Q: The target is the UPF0102 protein DDW89_05570 from Gammaproteobacteria: MSGSGAQAEDIALEHLLGRGLQLITRNYRCRGGEIDLIMSDKQILVFIEVRHRTRTDFGTPEATVSHSKRRRLVLAARTYLYTHLMYAARPMRFDVLAIQGPLLERRIRWVQNAFASDE

The starting minibinder is: SKEEMLKHLRDNLSMLRDLMRDAADYLSSSDDGSDPEKRAENAKYRRIMKILEEFERATKRRIAALQ

A: Every structure and outcome here comes from computational prediction, not from measurement.

Q: Is Lys7Arg + Tyr26Arg predicted to make this a better binder?

A: Yes, and this mutant becomes the parent sequence for the next swaps. Both sites are in the binder's first helix. Lys7 rests against target Asn113, whereas Arg7 only grazes it; Arg26 brushes target Tyr82, where Tyr26 has no steady contact. Target Arg78 switches its salt bridge from binder Asp22 to Asp18, and Asp22 gains a hydrogen bond to Tyr82. The arginines touch so little that the benefit may be indirect.

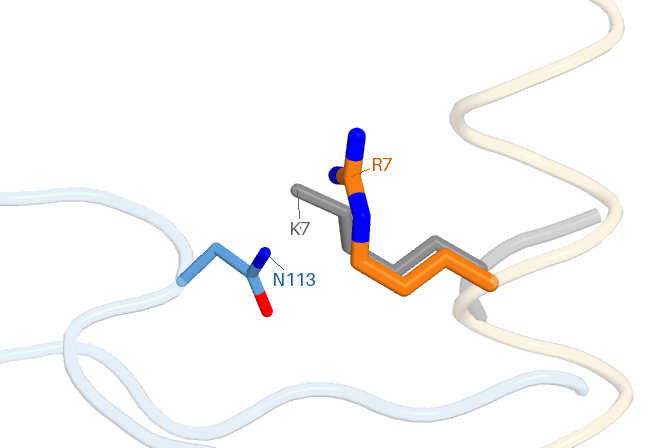
Lys7Arg beside target Asn113, with the old side chain gray, the new one orange and the target blue. Each close-up shows one of several predicted models, with close polar atoms joined by dashes; the description keeps to bonds found in a majority of the models.

Q: Is predicted binding diminished in the Leu19Phe + Ala23Val mutant?

A: Yes, greatly. In the parent sequence, Leu19 lies against target Arg78 and Tyr82, and the backbone of Ala23 hydrogen-bonds to that tyrosine. The mutant has no reliable placement on the target. Added bulk may crowd this patch, but neither swap is tested alone.

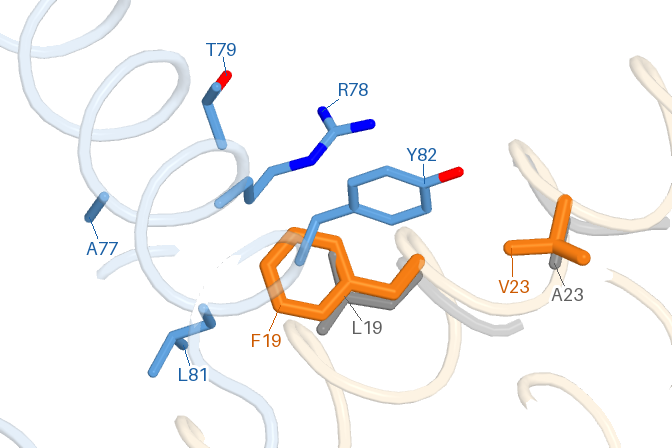
Leu19Phe + Ala23Val near target Arg78, Leu81 and Tyr82.

Q: Is Ala23Val + Phe55Asn expected to bind worse than the parent sequence?

A: Yes, far worse, with no convincing bound structure. Phe55, in the binder's second helix, gives up the ring that covers target Ala88 and Ala89. Ala23Val is common to both setbacks, so it is a reasonable suspect: branched valine suits a helix less well than alanine.

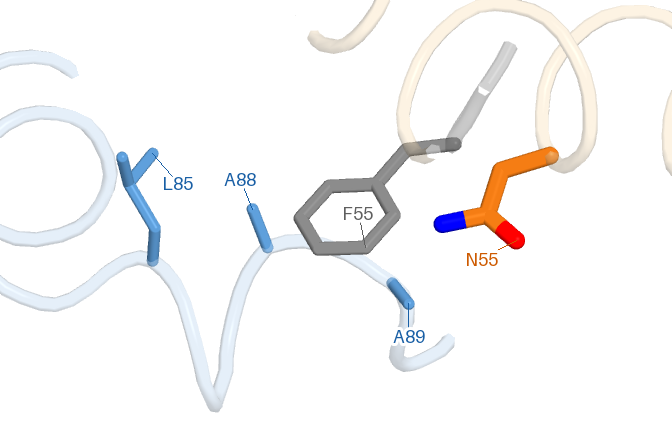
Phe55Asn near target Leu85, Ala88 and Ala89.

Q: Does His8Ile + Asn12Asp + Arg26Met + Tyr45Phe improve modelled binding?

A: No, it makes it much worse, and the binder's position becomes uncertain. In the parent sequence, His8 nestles among target Ile44, Pro91 and Arg93, Asn12 hydrogen-bonds to the target backbone at Ala88 and Arg90, and Arg26 and Tyr45 lie by target Tyr82. Aspartate lacks asparagine's hydrogen-bond donor, one possible cause among these swaps.

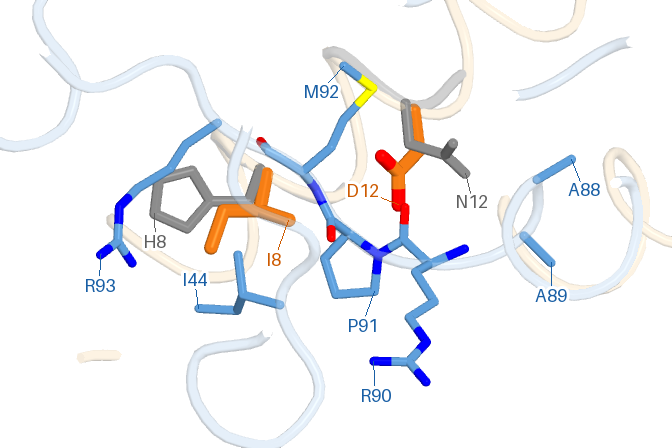
Asn12Asp + His8Ile laid onto the earlier pose, near target Ile44 and Ala88 through Arg93.

Q: Does Leu9Tyr + Phe55Met diminish computed binding?

A: Yes, sharply. Binder Leu9 and Phe55 normally meet one target loop, the first at Pro91 and the second at Ala88 and Ala89. Reshaping both may spoil that fit, but there is no trustworthy mutant complex to show how.

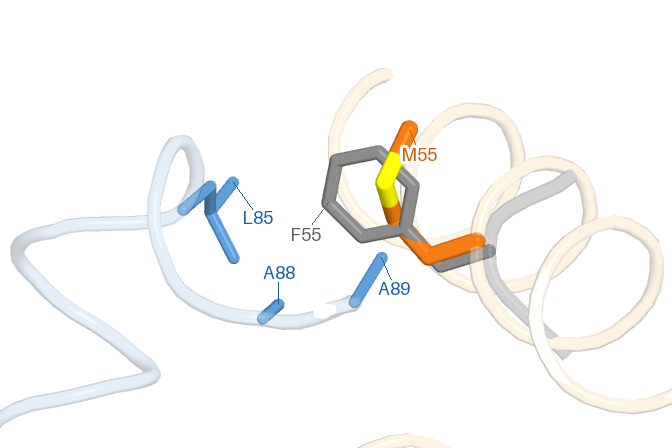
Phe55Met beside target Leu85, Ala88 and Ala89.

Q: Is the binder predicted to be worse after Asp11Asn + Ile51Leu?

A: No, it is predicted to bind better, and both swaps carry forward. Binder Asp11 hydrogen-bonds to target Ser117; Asn11 keeps a link there and also bonds to the backbone of target Met92. Binder position 51 touches target Leu85 either way. The amide's ability to donate a hydrogen bond is a plausible explanation, though its effect is not isolated.

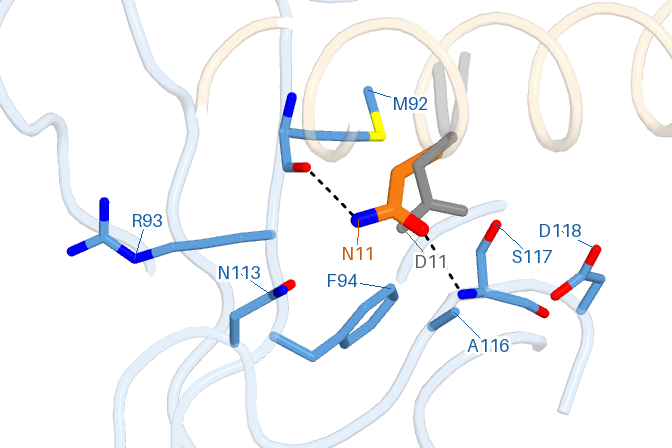
Asp11Asn among target Met92, Asn113, Ala116 and Ser117.

Q: Should Leu9Arg + Met15Glu give a better binder?

A: No, the prediction is far worse, with no dependable docking. In the parent sequence, Leu9 touches target Pro91, and Met15 sits among target Arg78, Leu81, Met92 and Phe94. Burying glutamate in that mostly hydrophobic pocket is probably costly, although Arg9 may also contribute.

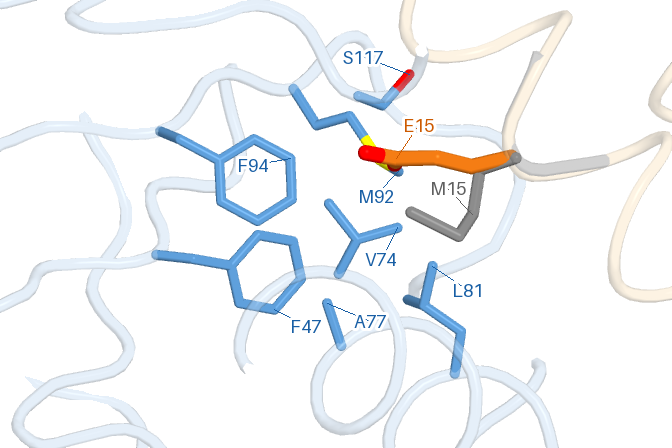
Met15Glu laid onto the earlier pose, near target Leu81, Met92 and Phe94.

Q: Is modelled binding diminished with Met5Phe + Asn11Asp + Ser14Gly + Ile48Trp?

A: Yes, severely, and no clear binding arrangement emerges. Beforehand, binder Met5 meets target Gln43 and Pro91, Asn11 bonds to the target backbone, Ser14 skims target Ser117 and Asp118, and Ile48 touches target Leu85. Glycine may loosen the first helix and tryptophan may crowd the second, but the causes cannot be separated.

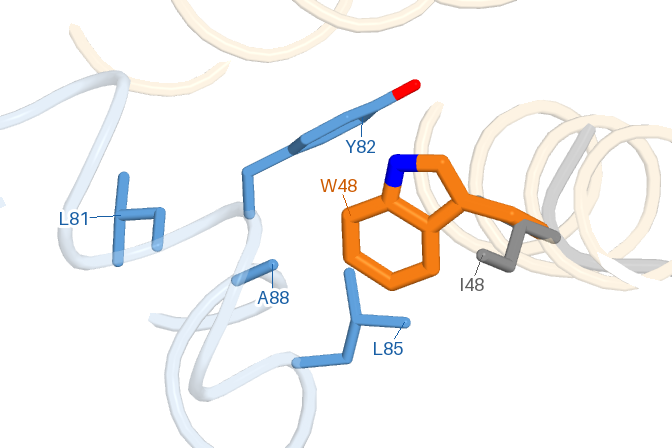
Ile48Trp laid onto the earlier pose, near target Leu81, Tyr82 and Leu85.

Q: Is His8Phe + Ser14Thr + Met15Phe + Phe55Asn worse than the parent sequence?

A: No, it is predicted to bind better and becomes the new parent sequence. Binder Phe15 keeps methionine's contacts with target Leu81, Met92 and Phe94 and adds Val74, Ala77 and Ser117, suggesting a better-filled pocket. Phe8, like histidine, lies against target Ile44, Pro91 and Arg93, though a backbone bond to Met92 goes. Thr14 meets target Asp118 more fully than serine does. Asn55 replaces a ring's packing with hydrogen bonds to the target backbone at Ala88 and Arg90. The credit belongs to the set.

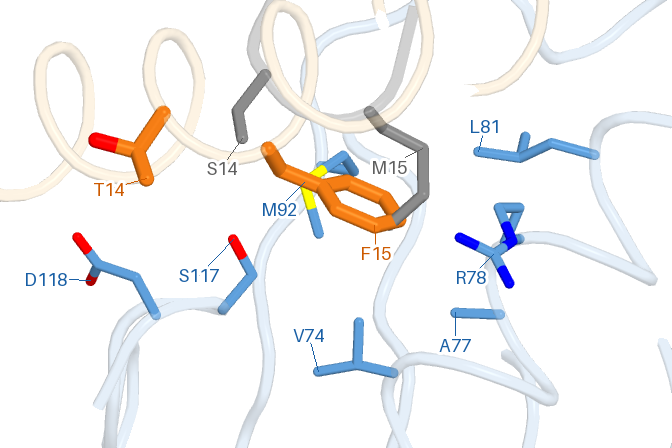
Met15Phe + Ser14Thr with target Val74, Ala77, Leu81, Met92 and Asp118.

Q: Does Asn12Gln + Phe15Tyr make a better binder?

A: No, a worse one is predicted. Binder Gln12 keeps asparagine's bond to the backbone of target Met92 but stops packing against that residue. Tyr15 loses phenylalanine's contacts with target Val74 and Ala77, perhaps because its hydroxyl suits that nonpolar wall poorly.

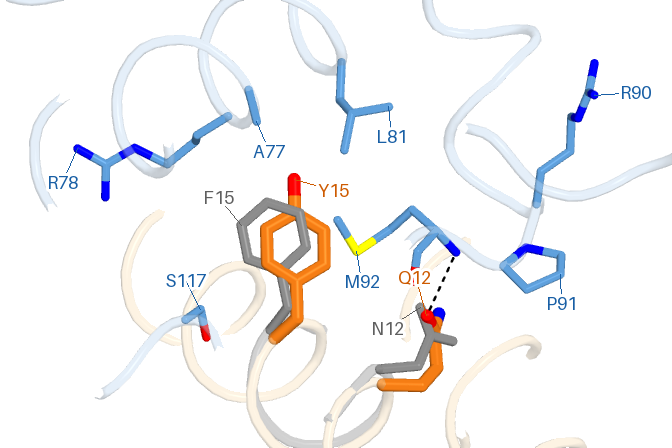
Phe15Tyr + Asn12Gln near target Ala77, Leu81, Pro91 and Met92.

Q: Is expected binding diminished in the Phe8Tyr + Asn55Phe mutant?

A: Yes, by a wide margin. Binder Tyr8 keeps phenylalanine's partners and adds target Met92 and Asn113. However, Phe55 only leans on target Ala88 and Ala89, without asparagine's hydrogen bonds, and binder Arg7 and Asn11 lose their bonds to Asn113. Extra packing apparently fails to repay the lost polar links.

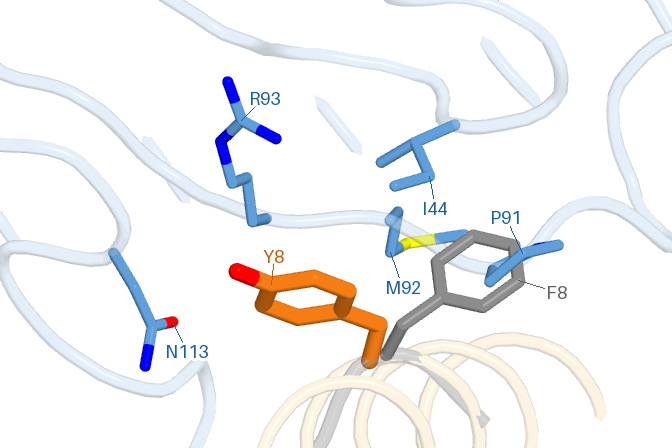
Phe8Tyr near target Ile44, Pro91, Arg93 and Asn113, with the old binder laid onto the new pose.

Q: Does Phe15Trp + Leu51Tyr leave the binder worse than the parent sequence?

A: Yes, its computed binding is weaker. Binder Trp15 reaches target Arg78 but loses phenylalanine's contacts with Val74 and Leu81, so the larger ring may be a poorer shape for the pocket. Binder position 51 touches target Ala88 either way, while binder Arg47 loses contact with target Leu85.

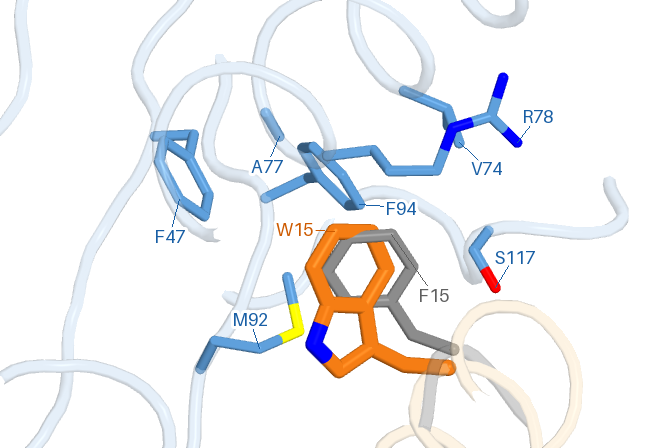
Phe15Trp among target Val74, Ala77, Arg78, Met92 and Phe94.

Q: Is Arg7Val + Thr14Tyr + Phe15Ile + Arg26Phe predicted to improve the binder?

A: No, it is far worse, and the binder shifts on the target. Of phenylalanine's pocket contacts, Ile15 retains only target Met92 and Phe94. Val7 loses arginine's bond to target Asn113, Phe26 loses arginine's contact with target Tyr82, and position 14 moves from target Asp118 to Ser117. An underfilled pocket is plausibly part of the loss.

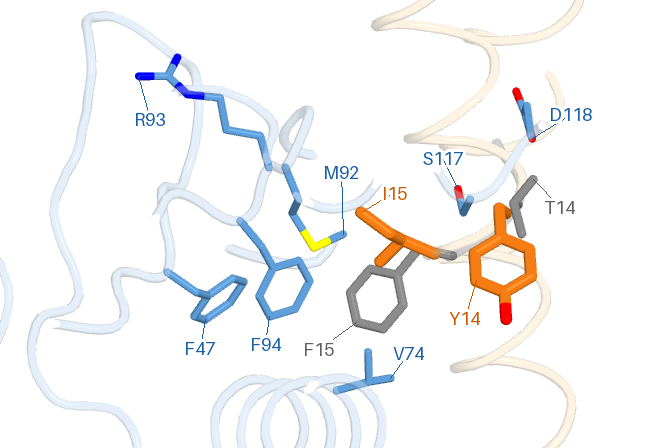
Phe15Ile + Thr14Tyr near target Val74, Met92, Phe94, Ser117 and Asp118.

Q: Is predicted binding diminished by Arg7Met + Phe8Met + Thr14Asn + Phe15His?

A: Yes, drastically, leaving no credible complex. The swaps replace the binder's Arg7 at target Asn113, Thr14 at target Asp118, and both phenyl rings that flank target Met92. Histidine is smaller and more polar than phenylalanine and may suit the pocket poorly, but any of the swaps could contribute.

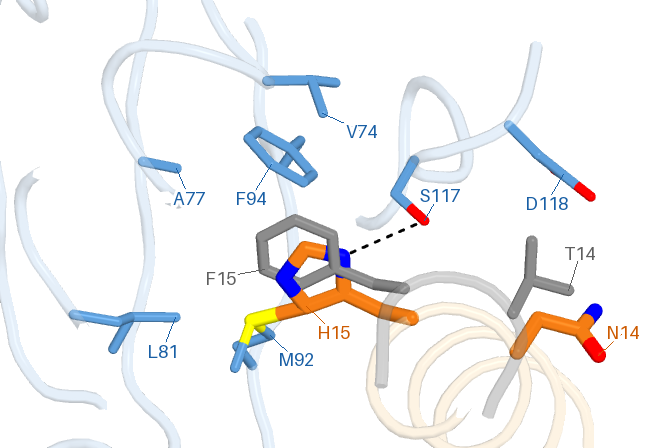
Phe15His + Thr14Asn near target Val74, Leu81, Met92, Phe94 and Asp118.

Q: Is the binder worse after Leu19Phe + Ile48Leu than the parent sequence is?

A: No, it is expected to bind better, and both swaps are kept. Binder Phe19 retains leucine's contact with target Arg78 and adds Leu81, while Leu48, like isoleucine, rests on target Tyr82 and Leu85. Binder Phe15 now reaches Arg78, and binder Lys44 meets Tyr82. This packing seems to outweigh losing hydrogen bonds to Tyr82 and the salt bridge from binder Asp22 to Arg78. Phe19's earlier setback may therefore reflect Val23 or the different surrounding sequence.

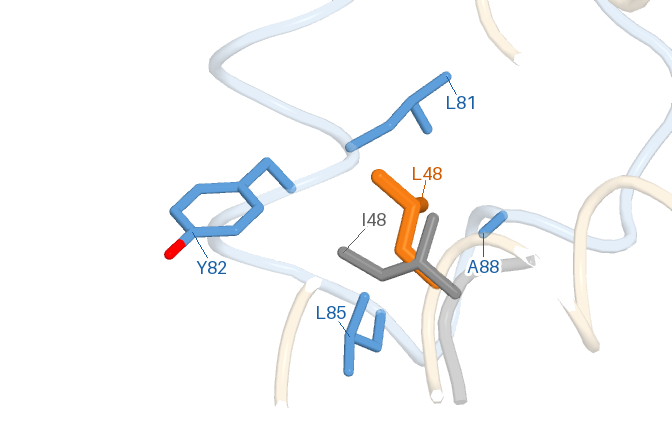
Ile48Leu beside target Leu81, Tyr82, Leu85 and Ala88.

Q: Does Asn11Thr + Phe19Gln make this a better binder?

A: No, it is modelled as a much worse one. Binder Thr11 still touches target Ala116 but lacks asparagine's hydrogen bond to target Asn113. Gln19 only brushes target Leu81, where phenylalanine covers both it and Arg78. Threonine may be too short and glutamine too polar for these sites.

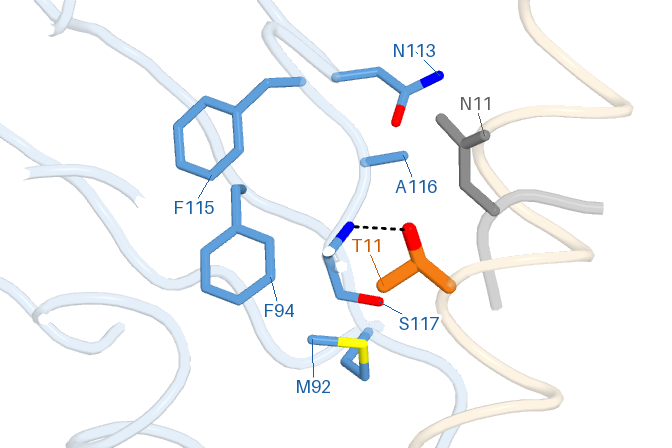
Asn11Thr near target Met92, Asn113, Ala116 and Ser117.

Q: Which design comes out best overall?

A: The one carrying Lys7Arg + His8Phe + Asp11Asn + Ser14Thr + Met15Phe + Leu19Phe + Tyr26Arg + Ile48Leu + Ile51Leu + Phe55Asn. It has a confidently modelled interface and is predicted to bind far better than the starting design.

Its sequence is: SKEEMLRFLRNNLTFLRDFMRDAADRLSSSDDGSDPEKRAENAKYRRLMKLLEENERATKRRIAALQ

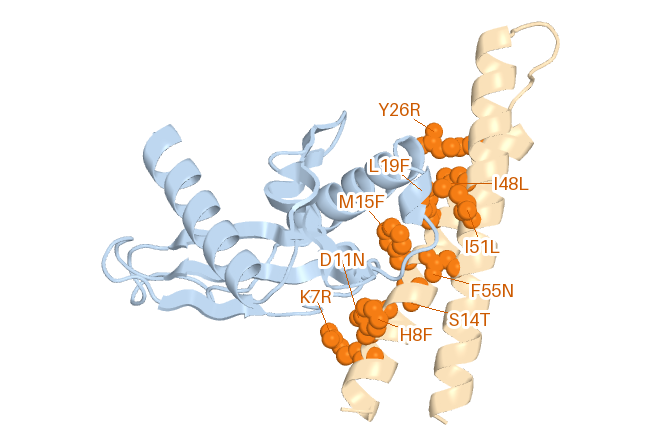
The whole final complex, with the target pale blue, the binder pale orange and the side chains that differ from the start as orange spheres.

Q: What does this target want from a binder?

A: The predictions favor a hydrophobic center edged with hydrogen bonds. On the binder's first helix, Phe15 fills the pocket lined by target Val74, Ala77, Leu81, Met92 and Phe94. Phe8 covers target Ile44, Pro91 and Arg93, and Phe19 covers target Arg78 and Leu81. From the second helix, Leu48 and Leu51 supply aliphatic packing along target Tyr82, Leu85 and Ala88.

Around these, the predictions favor hydrogen-bond donors: binder Arg7 and Asn11 for target Asn113, Asn12 for the target backbone at Met92, and Asn55 for the target backbone at Ala88 and Arg90.

They disfavor charged, polar, undersized or oversized replacements for binder Phe15, glutamine at 19, valine at 23, and giving up those asparagines. Every mutant combines swaps, so each single-position preference remains an inference.